# Designing an antibody Fv against a DUF951 protein

The target is a DUF951 domain-containing protein from a Clostridiales bacterium.

Target sequence: MPLPLSVGEKVKMKKKHPCGGDVFTLQRVGADIRASCDTCGSHIRMPRRDFEKRIKKIEGAEVNSSPDRGKELEKGAD

Starting Fv: VH: EVQLQESGPSLVKPSQTLSLTCSVTGDSIALRSWNWIRKFPGNKLEYMGYIDEFGGADYNPSLKSRISITRDTSKNQYYLQLNSVTTEDTATYYCAREHGEIPLAYWGQGTTLTVSS VL: DVLMTQTPLSLPVSLGDQASISCRSSQSLLDENGEDYLEWYLQKPGQSPKLLIYKASNRASGVPDRFSGSGSGTDFTLKISRVEAEDLGVYYCFQDGFAAYTFGAGTKLELK

Computed backbone of the complex, before any changes:
Amino acid sequence: MPLPLSVGEKVKMKKKHPCGGDVFTLQRVGADIRASCDTCGSHIRMPRRDFEKRIKKIEGAEVNSSPDRGKELEKGAD
Amino acid sequence: EVQLQESGPSLVKPSQTLSLTCSVTGDSIALRSWNWIRKFPGNKLEYMGYIDEFGGADYNPSLKSRISITRDTSKNQYYLQLNSVTTEDTATYYCAREHGEIPLAYWGQGTTLTVSS
Amino acid sequence: DVLMTQTPLSLPVSLGDQASISCRSSQSLLDENGEDYLEWYLQKPGQSPKLLIYKASNRASGVPDRFSGSGSGTDFTLKISRVEAEDLGVYYCFQDGFAAYTFGAGTKLELK
Repeated sequence: MPLPLSVGEKVKMKKKHPCGGDVFTLQRVGADIRASCDTCGSHIRMPRRDFEKRIKKIEGAEVNSSPDRGKELEKGAD
Repeated sequence: EVQLQESGPSLVKPSQTLSLTCSVTGDSIALRSWNWIRKFPGNKLEYMGYIDEFGGADYNPSLKSRISITRDTSKNQYYLQLNSVTTEDTATYYCAREHGEIPLAYWGQGTTLTVSS
Repeated sequence: DVLMTQTPLSLPVSLGDQASISCRSSQSLLDENGEDYLEWYLQKPGQSPKLLIYKASNRASGVPDRFSGSGSGTDFTLKISRVEAEDLGVYYCFQDGFAAYTFGAGTKLELK
């Protein structure tokens, strides 16, 4: 199954953008992924399968660590 | 502001390797993805592939066995290599840069390459 | 691959006519945010292709408002409300939602 990704999510990537930033905001999620670097605003583009291999973590999963259910562990279907 | 200029031979014989250069001014090729497109006689366009700011390339599956896209960031150039050409590879070849979500926003002038015995 | 079917292939017009060009994709180009991954380009004689419309309906900078793009999913249309001489050339639709990216076959807009 493909990894659930949505436009507007922030992801931390294993490989830094040439500017040094490693957090990206998804702009387009299809067979190709397009995302903007949160540090410099530049867009990246790659095939979805390559993008998924490079994800270190999805930042939304860490935003709400209290016991209340922000439930990113399962699917991010809030 | 950004300018892309294709260069290379205008004539290549069948079975040889086509090699083209895109020279870029007004921008750094290290920071973006860069594309190759060709236009056949009869005005049909074909997207060939791109190289990204990480040095990785992705290719049209129809060309994947024959194509290579590479770059030299110190020269601010990127390259197209197409092996084992036939007369069907006769085309005008374009390089192009992305802008935001648009992959083909700025195009070079094009260079015409003929494959003929 | 996504097949892009463009009609007509040749469109003879008189100056001042309205022109309409159709593009159909074999798969929906609509994303989850309601945006279509479709662009329109014009290649005038002796020039490189130039972007006219992005995301199906947005005019690129400097494109006159007589050009409009419409449609969604699999069916798209480019309209020119009053054709001018500088509008002549070959029009292409282009999808960038699926690898490999693909063009329509082109529509040559030419004088009768």

Every structure and every change in binding here comes from a computer model of the interface, not from measurement.

## CDR-H2, CDR-H1 and the His17 loop

We begin with H:E53P. (H: and L: mark the heavy and light chains, each numbered sequentially; target residues have no prefix.) H:Glu53, in CDR-H2, rests against His17, Pro18 and Ile44.

This candidate is a better predicted binder and becomes our template, the design on which further substitutions are made. The Fv settles into a different position, with the proline against Pro18 and Ile44, while H:Leu31 now meets His17 and forms a backbone hydrogen bond with it. A compact, nonpolar ring probably suits this patch better than a carboxylate.

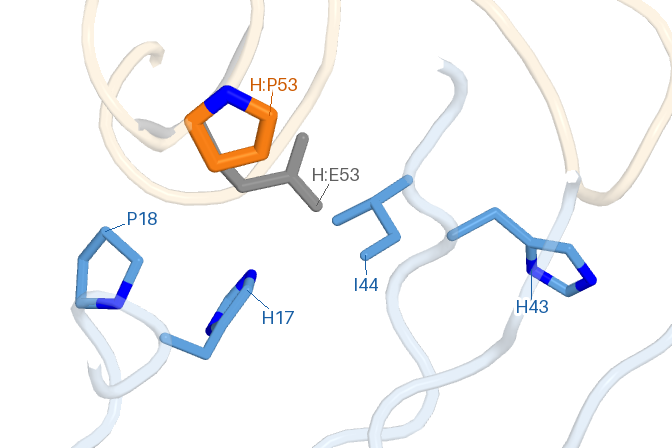
H:E53P near His17, Pro18 and Ile44, with the old binder laid onto the new pose, the old side chain gray, the new one orange and target residues blue. Throughout, dashed lines are the polar contacts of just the one model drawn; the text goes by what most predictions agree on, which may be fewer bonds.

Next door, we try H:F54S. The H:Phe54 ring lies among Lys15, His17, Ile44 and Met46.

The substitution is predicted to impair binding severely. The model can no longer place the Fv with confidence, so we have no new contacts to read. Serine is presumably too small and polar to replace the ring.

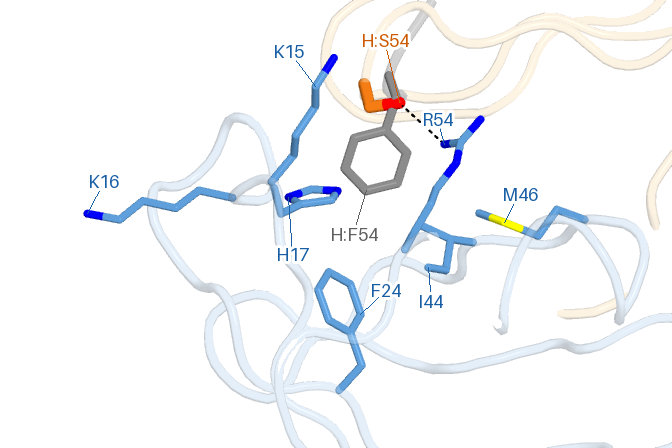
H:F54S with Lys15, His17, Ile44 and Met46.

Now to CDR-H1 and H:A30K, where the alanine only grazes Pro18.

Lysine is expected to enhance affinity, and it joins the template. It too merely brushes Pro18, so the contacts do not explain the gain.

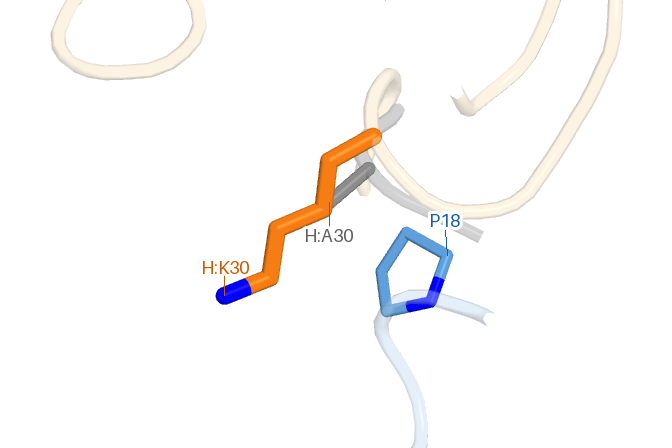
H:A30K beside Pro18.

## Around Arg45

Our next candidate combines H:L31F, H:N35K and H:Y50K. H:Leu31 covers His17, Pro18 and Cys19, with its backbone bond to His17. H:Asn35 hydrogen-bonds to Arg45, and H:Tyr50 leans on that arginine while bonding to its backbone.

The result is a much poorer predicted binder, with no reliable placement on the target. Putting lysines beside a positively charged arginine is a plausible cause, though we cannot separate that from the bulkier residue at H:31.

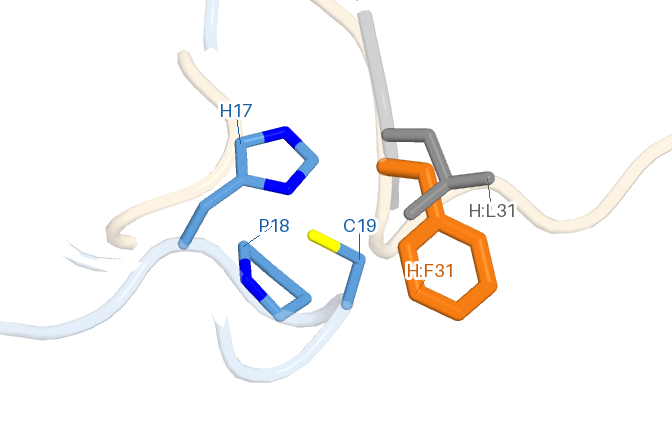
H:L31F with His17, Pro18 and Cys19.

Consider H:Y50F together with L:Y101D. Both tyrosines touch Arg45. The heavy-chain one bonds to its backbone, while L:Tyr101, in CDR-L3, hydrogen-bonds to Asp32, Arg34 and Arg45.

This pair is expected to reduce affinity, so the template stands. H:Phe50 spreads over Arg45, Met46 and Pro47 but has no hydroxyl to bond with. L:Asp101 forms a salt bridge with Arg45, yet sits close to the negative Asp32, as H:Asp58 now does too. Meanwhile, Arg45 loses its links to H:Asn35 and H:Glu98. The new bridge probably cannot pay for the repulsion and the broken network.

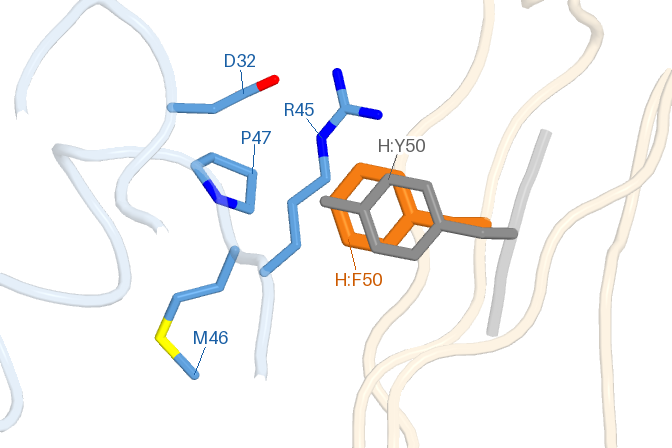
H:Y50F with Asp32, Arg45, Met46 and Pro47.

What about H:S33D? In the template, this CDR-H1 serine makes only faint contact with Arg45.

Predicted binding is sharply impaired. The aspartate does lie against Arg45 and form a salt bridge, but the Fv moves, H:Glu98 loses its own bridge to that arginine, and H:Asp52 pairs with Arg54. A charge at H:33 seems to rearrange the interface more than it adds to it.

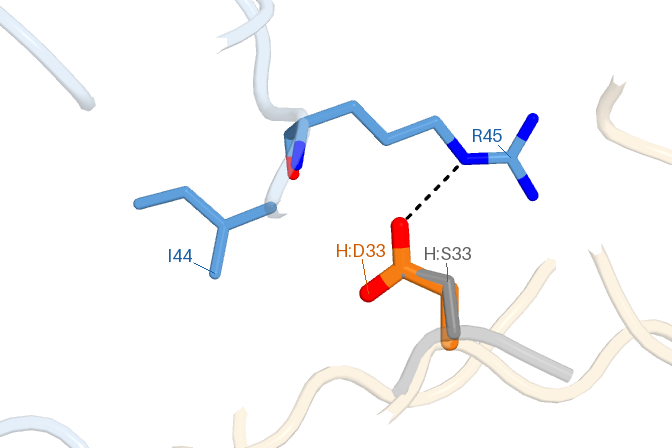
H:S33D with Ile44 and Arg45.

We now take H:L31Y, H:Y50F and L:Y37A together. H:Leu31 lies along the His17 loop, H:Tyr50 holds Arg45, and L:Tyr37, in CDR-L1, rests on Arg28 and Arg34.

This candidate is a poorer predicted binder, and we set it aside. H:Tyr31 covers the same loop residues but lacks the backbone bond to His17. H:Phe50 touches Arg45 and Met46 without a hydrogen bond, and L:Ala37 hardly reaches Arg28. Each substitution gives something up, so any of them could contribute.

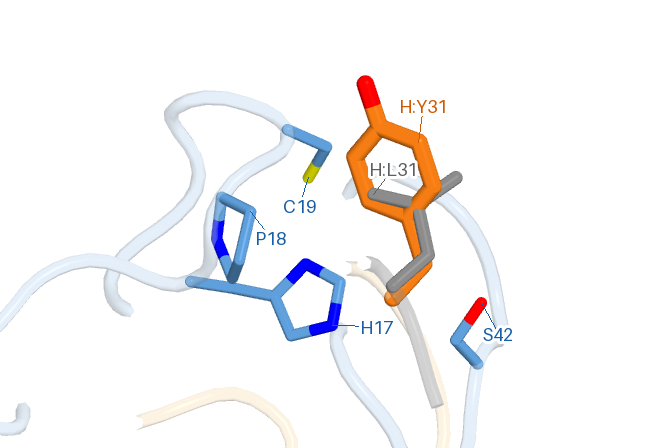
H:L31Y with His17, Pro18, Cys19 and Ser42.

## CDR-H3 and its neighbors

Here we pair H:D58E with H:H99D. H:Asp58, in CDR-H2, contacts Pro47, and H:His99, in CDR-H3, contacts Glu74 near the target's C-terminus.

Together they are predicted to improve binding, and both enter the template. The Fv repositions, with H:Glu58 still on Pro47 but now near the like-charged Asp50. H:Asp99 has no lasting partner on the target. Neither looks favorable on its face, and the contacts leave the gain unexplained.

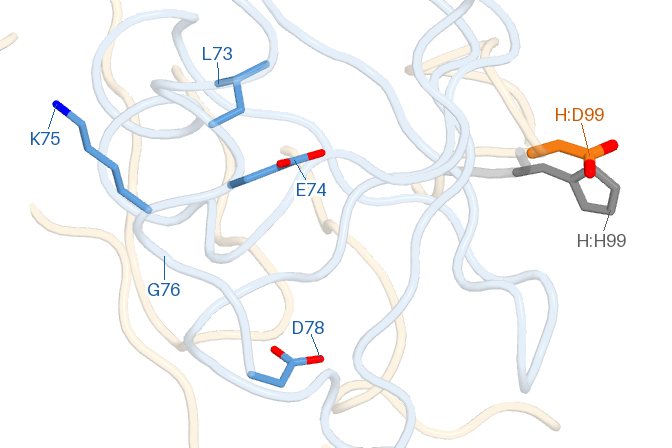
H:H99D with the target segment around Glu74.

Next come H:F54Y and H:E101P. H:Phe54 occupies its site among Lys15, His17, Ile44 and Met46, while H:Glu101 touches Gln27 and makes a backbone hydrogen bond with Arg34.

Predicted binding is essentially unchanged, and we keep the template. The tyrosine bonds to the Lys15 backbone and adds contact with Lys16, but leaves Met46. H:Pro101 gives up Gln27 and Arg34 and only skims His43. Elsewhere, H:Gly100 gains a backbone bond with His43, and L:Tyr101 no longer lies against Arg45. Another aromatic ring appears tolerable at H:54, although opposing effects could be canceling.

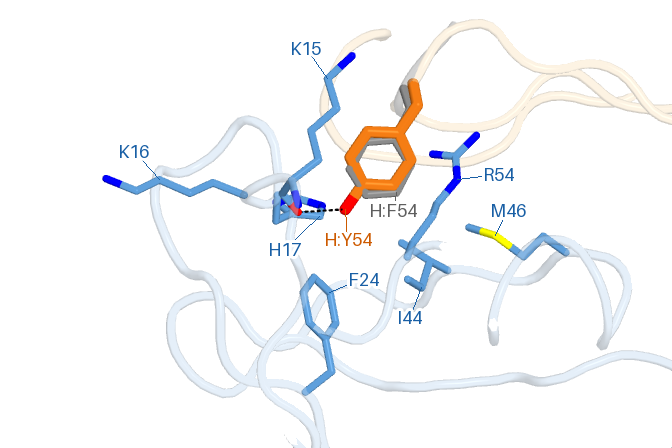
H:F54Y with Lys15, Lys16, His17, Ile44 and Met46.

Now we combine H:S33T, H:E98L and H:E101D. H:Ser33 is only just in reach of Arg45, H:Glu98 forms a salt bridge with it, and H:Glu101 engages Gln27 and Arg34.

The combination is expected to enhance affinity, and it becomes the template. H:Thr33 hydrogen-bonds to the His43 backbone, H:Leu98 lies against Arg45, and H:Asp101 lightly touches His43 and Arg45. L:Asp96 takes over the salt bridge to Arg45, and H:Leu31 adds a backbone bond with Ser42. In exchange, H:Asn35 lets go of Arg45, and L:Tyr101 of Asp32 and Arg34.

Arginine has a greasy stem as well as a charged tip, so it may do well with a leucine alongside and an acid supplied from elsewhere. Still, no single substitution can claim the credit.

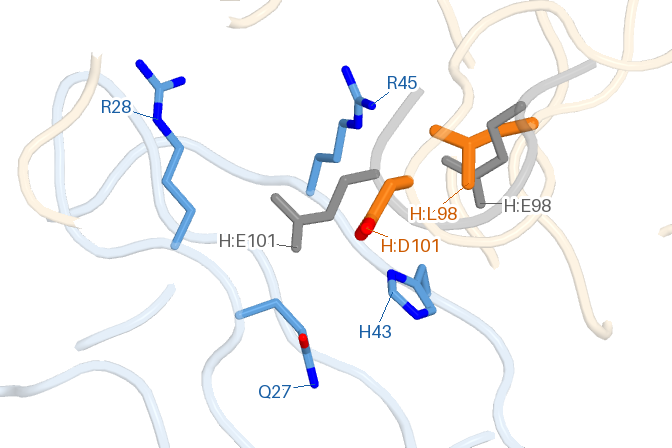
H:E101D and H:E98L with Gln27, Arg28, His43 and Arg45.

The following candidate carries H:L98E and L:G34D. H:Leu98 sits against Arg45, while L:Gly34, in CDR-L1, has no consistent target contact.

Affinity is expected to fall, so neither is kept. The restored glutamate only brushes His43 and Arg45, and L:Asp34 finds no steady partner. The H:Asn35 bond to Arg45 returns, and H:Asp101 and L:Tyr37 engage Arg34, but the H:Thr33 bond to His43 and the L:Asp96 bridge to Arg45 disappear. That supports a role for the leucine in organizing this region, though the light-chain substitution may also matter.

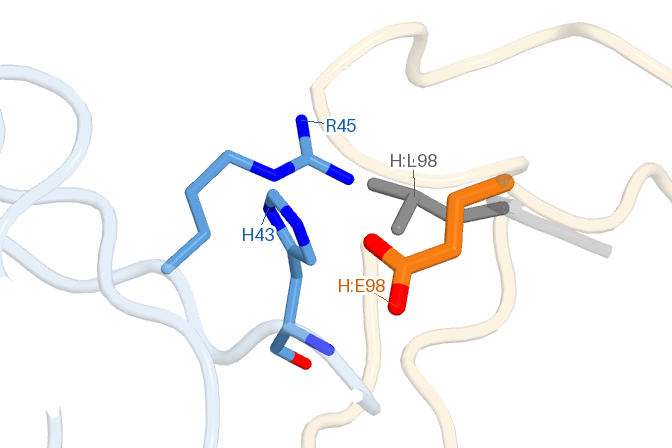
H:L98E with His43 and Arg45.

## The light-chain loops and CDR-H2

In CDR-L3, we try L:D96H. The aspartate forms salt bridges with Arg34 and Arg45, plus a backbone hydrogen bond with Arg34.

This candidate is neither a better nor a poorer predicted binder, and the aspartate stays. Histidine keeps the backbone bond and hydrogen-bonds to both arginines, while the Fv shifts and H:Thr33 loses its bond to His43. Polar bonding can apparently stand in for a negative charge here.

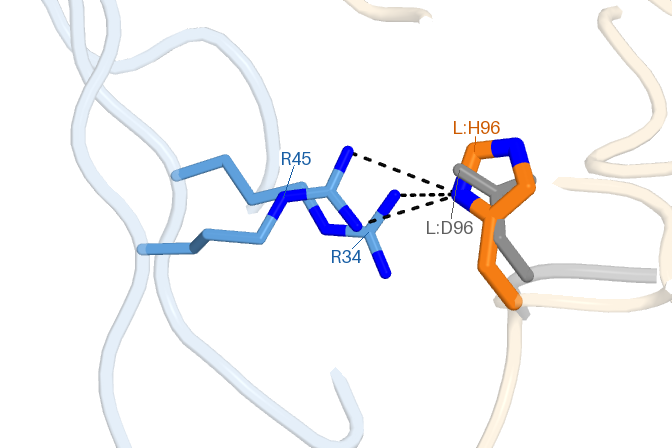
L:D96H with Arg34 and Arg45.

Back in CDR-H2, we make H:F54L. The phenylalanine now touches Arg54 as well as Lys15, His17, Ile44 and Met46.

Leucine is expected to reduce affinity greatly. It makes a backbone bond with Lys15 but loses the ring's close contacts, and the H:Thr33 bond to His43 goes too. Taken with serine and tyrosine, this suggests that the site needs a broad aromatic face, and that being hydrophobic is not enough.

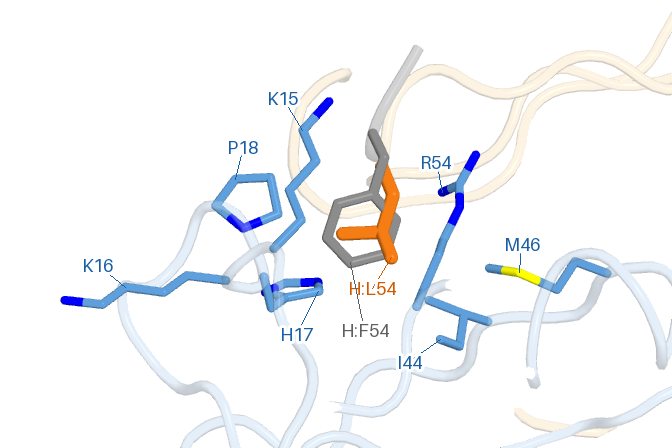
H:F54L with Lys15, His17, Ile44, Met46 and Arg54, the old binder laid onto the new pose.

In CDR-L1, the substitution is L:N33D. The asparagine rests against Val7.

The change is predicted to impair binding and is dropped. Aspartate leaves Val7 and makes only glancing contact with Arg28, forming no salt bridge. A neutral amide is probably an easier neighbor for valine than a charged group.

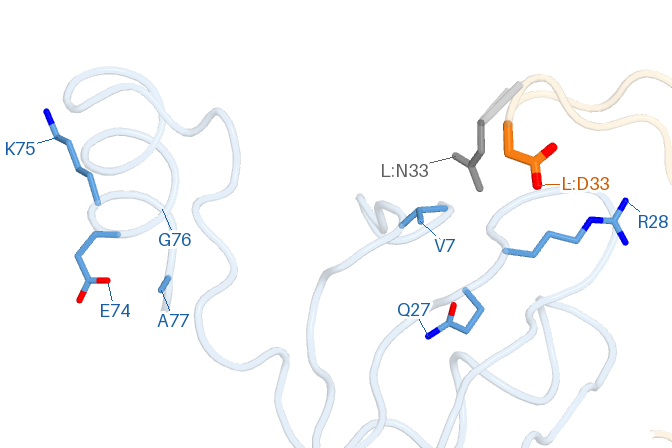
L:N33D with Val7, Gln27 and Arg28.

We turn to H:D52Y, in CDR-H2, where the aspartate just skims Arg45 and Met46.

Tyrosine makes a far poorer predicted binder. Its own contacts look attractive: it covers Met46 and Pro47 and hydrogen-bonds to Asp50. But H:Leu31 loses its bond to Ser42, H:Thr33 switches from the His43 backbone to that of Arg45, and H:Tyr50 loses its bond there, now touching Met46 and Pro47. The large ring likely pushes its neighbors out of register with the target strand.

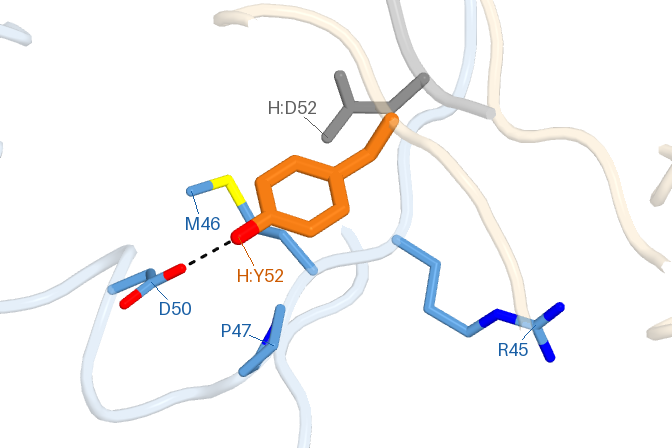
H:D52Y with Arg45, Met46, Pro47 and Asp50.

## What this target wants

The best design carries H:A30K, H:S33T, H:E53P, H:D58E, H:E98L, H:H99D and H:E101D, with the light chain unchanged. It is a far better predicted binder than the starting Fv, and its interface is modeled with confidence.

Best design: VH: EVQLQESGPSLVKPSQTLSLTCSVTGDSIKLRTWNWIRKFPGNKLEYMGYIDPFGGAEYNPSLKSRISITRDTSKNQYYLQLNSVTTEDTATYYCARLDGDIPLAYWGQGTTLTVSS VL: DVLMTQTPLSLPVSLGDQASISCRSSQSLLDENGEDYLEWYLQKPGQSPKLLIYKASNRASGVPDRFSGSGSGTDFTLKISRVEAEDLGVYYCFQDGFAAYTFGAGTKLELK

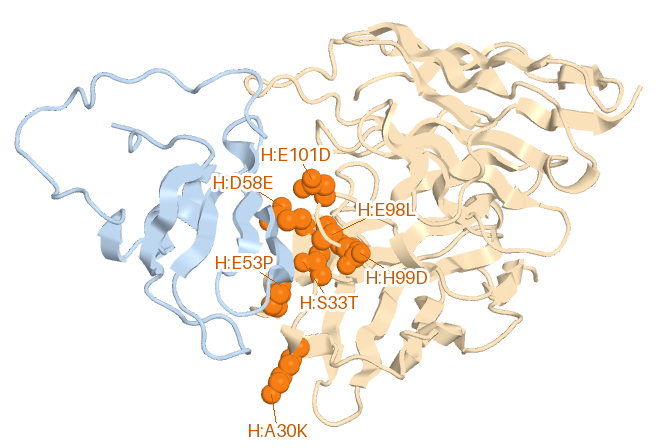
The whole final complex, with the target pale blue, the binder pale orange and side chains that differ from the start as orange spheres.

Against the His17 loop, Ile44 and Met46, the predictions favor an aromatic ring at H:54 with proline beside it at H:53. Lysine is preferred to alanine at H:30, for reasons that remain unclear.

Along the strand from Ser42 to Arg45, they favor keeping the hydrogen bonds made by the H:Leu31 backbone, a small neutral threonine at H:33 and the hydroxyl of H:Tyr50. Arg45 itself appears best served by leucine at H:98, tyrosine at L:101 and a polar partner at L:96, either aspartate or histidine, that also reaches Arg34. At the edge, the favored design keeps L:Tyr37 on Arg28 and a neutral L:Asn33 on Val7, though several of these preferences rest on combined substitutions.

The predictions argue against serine or leucine at H:54, a bulky ring at H:52, aspartate at H:33 or L:33, and probably lysines crowding Arg45. Although this surface is rich in arginine, a new salt bridge does not reliably improve predicted binding. The favored candidates keep the aromatic anchor in place and the neighboring loops aligned with the target's backbone.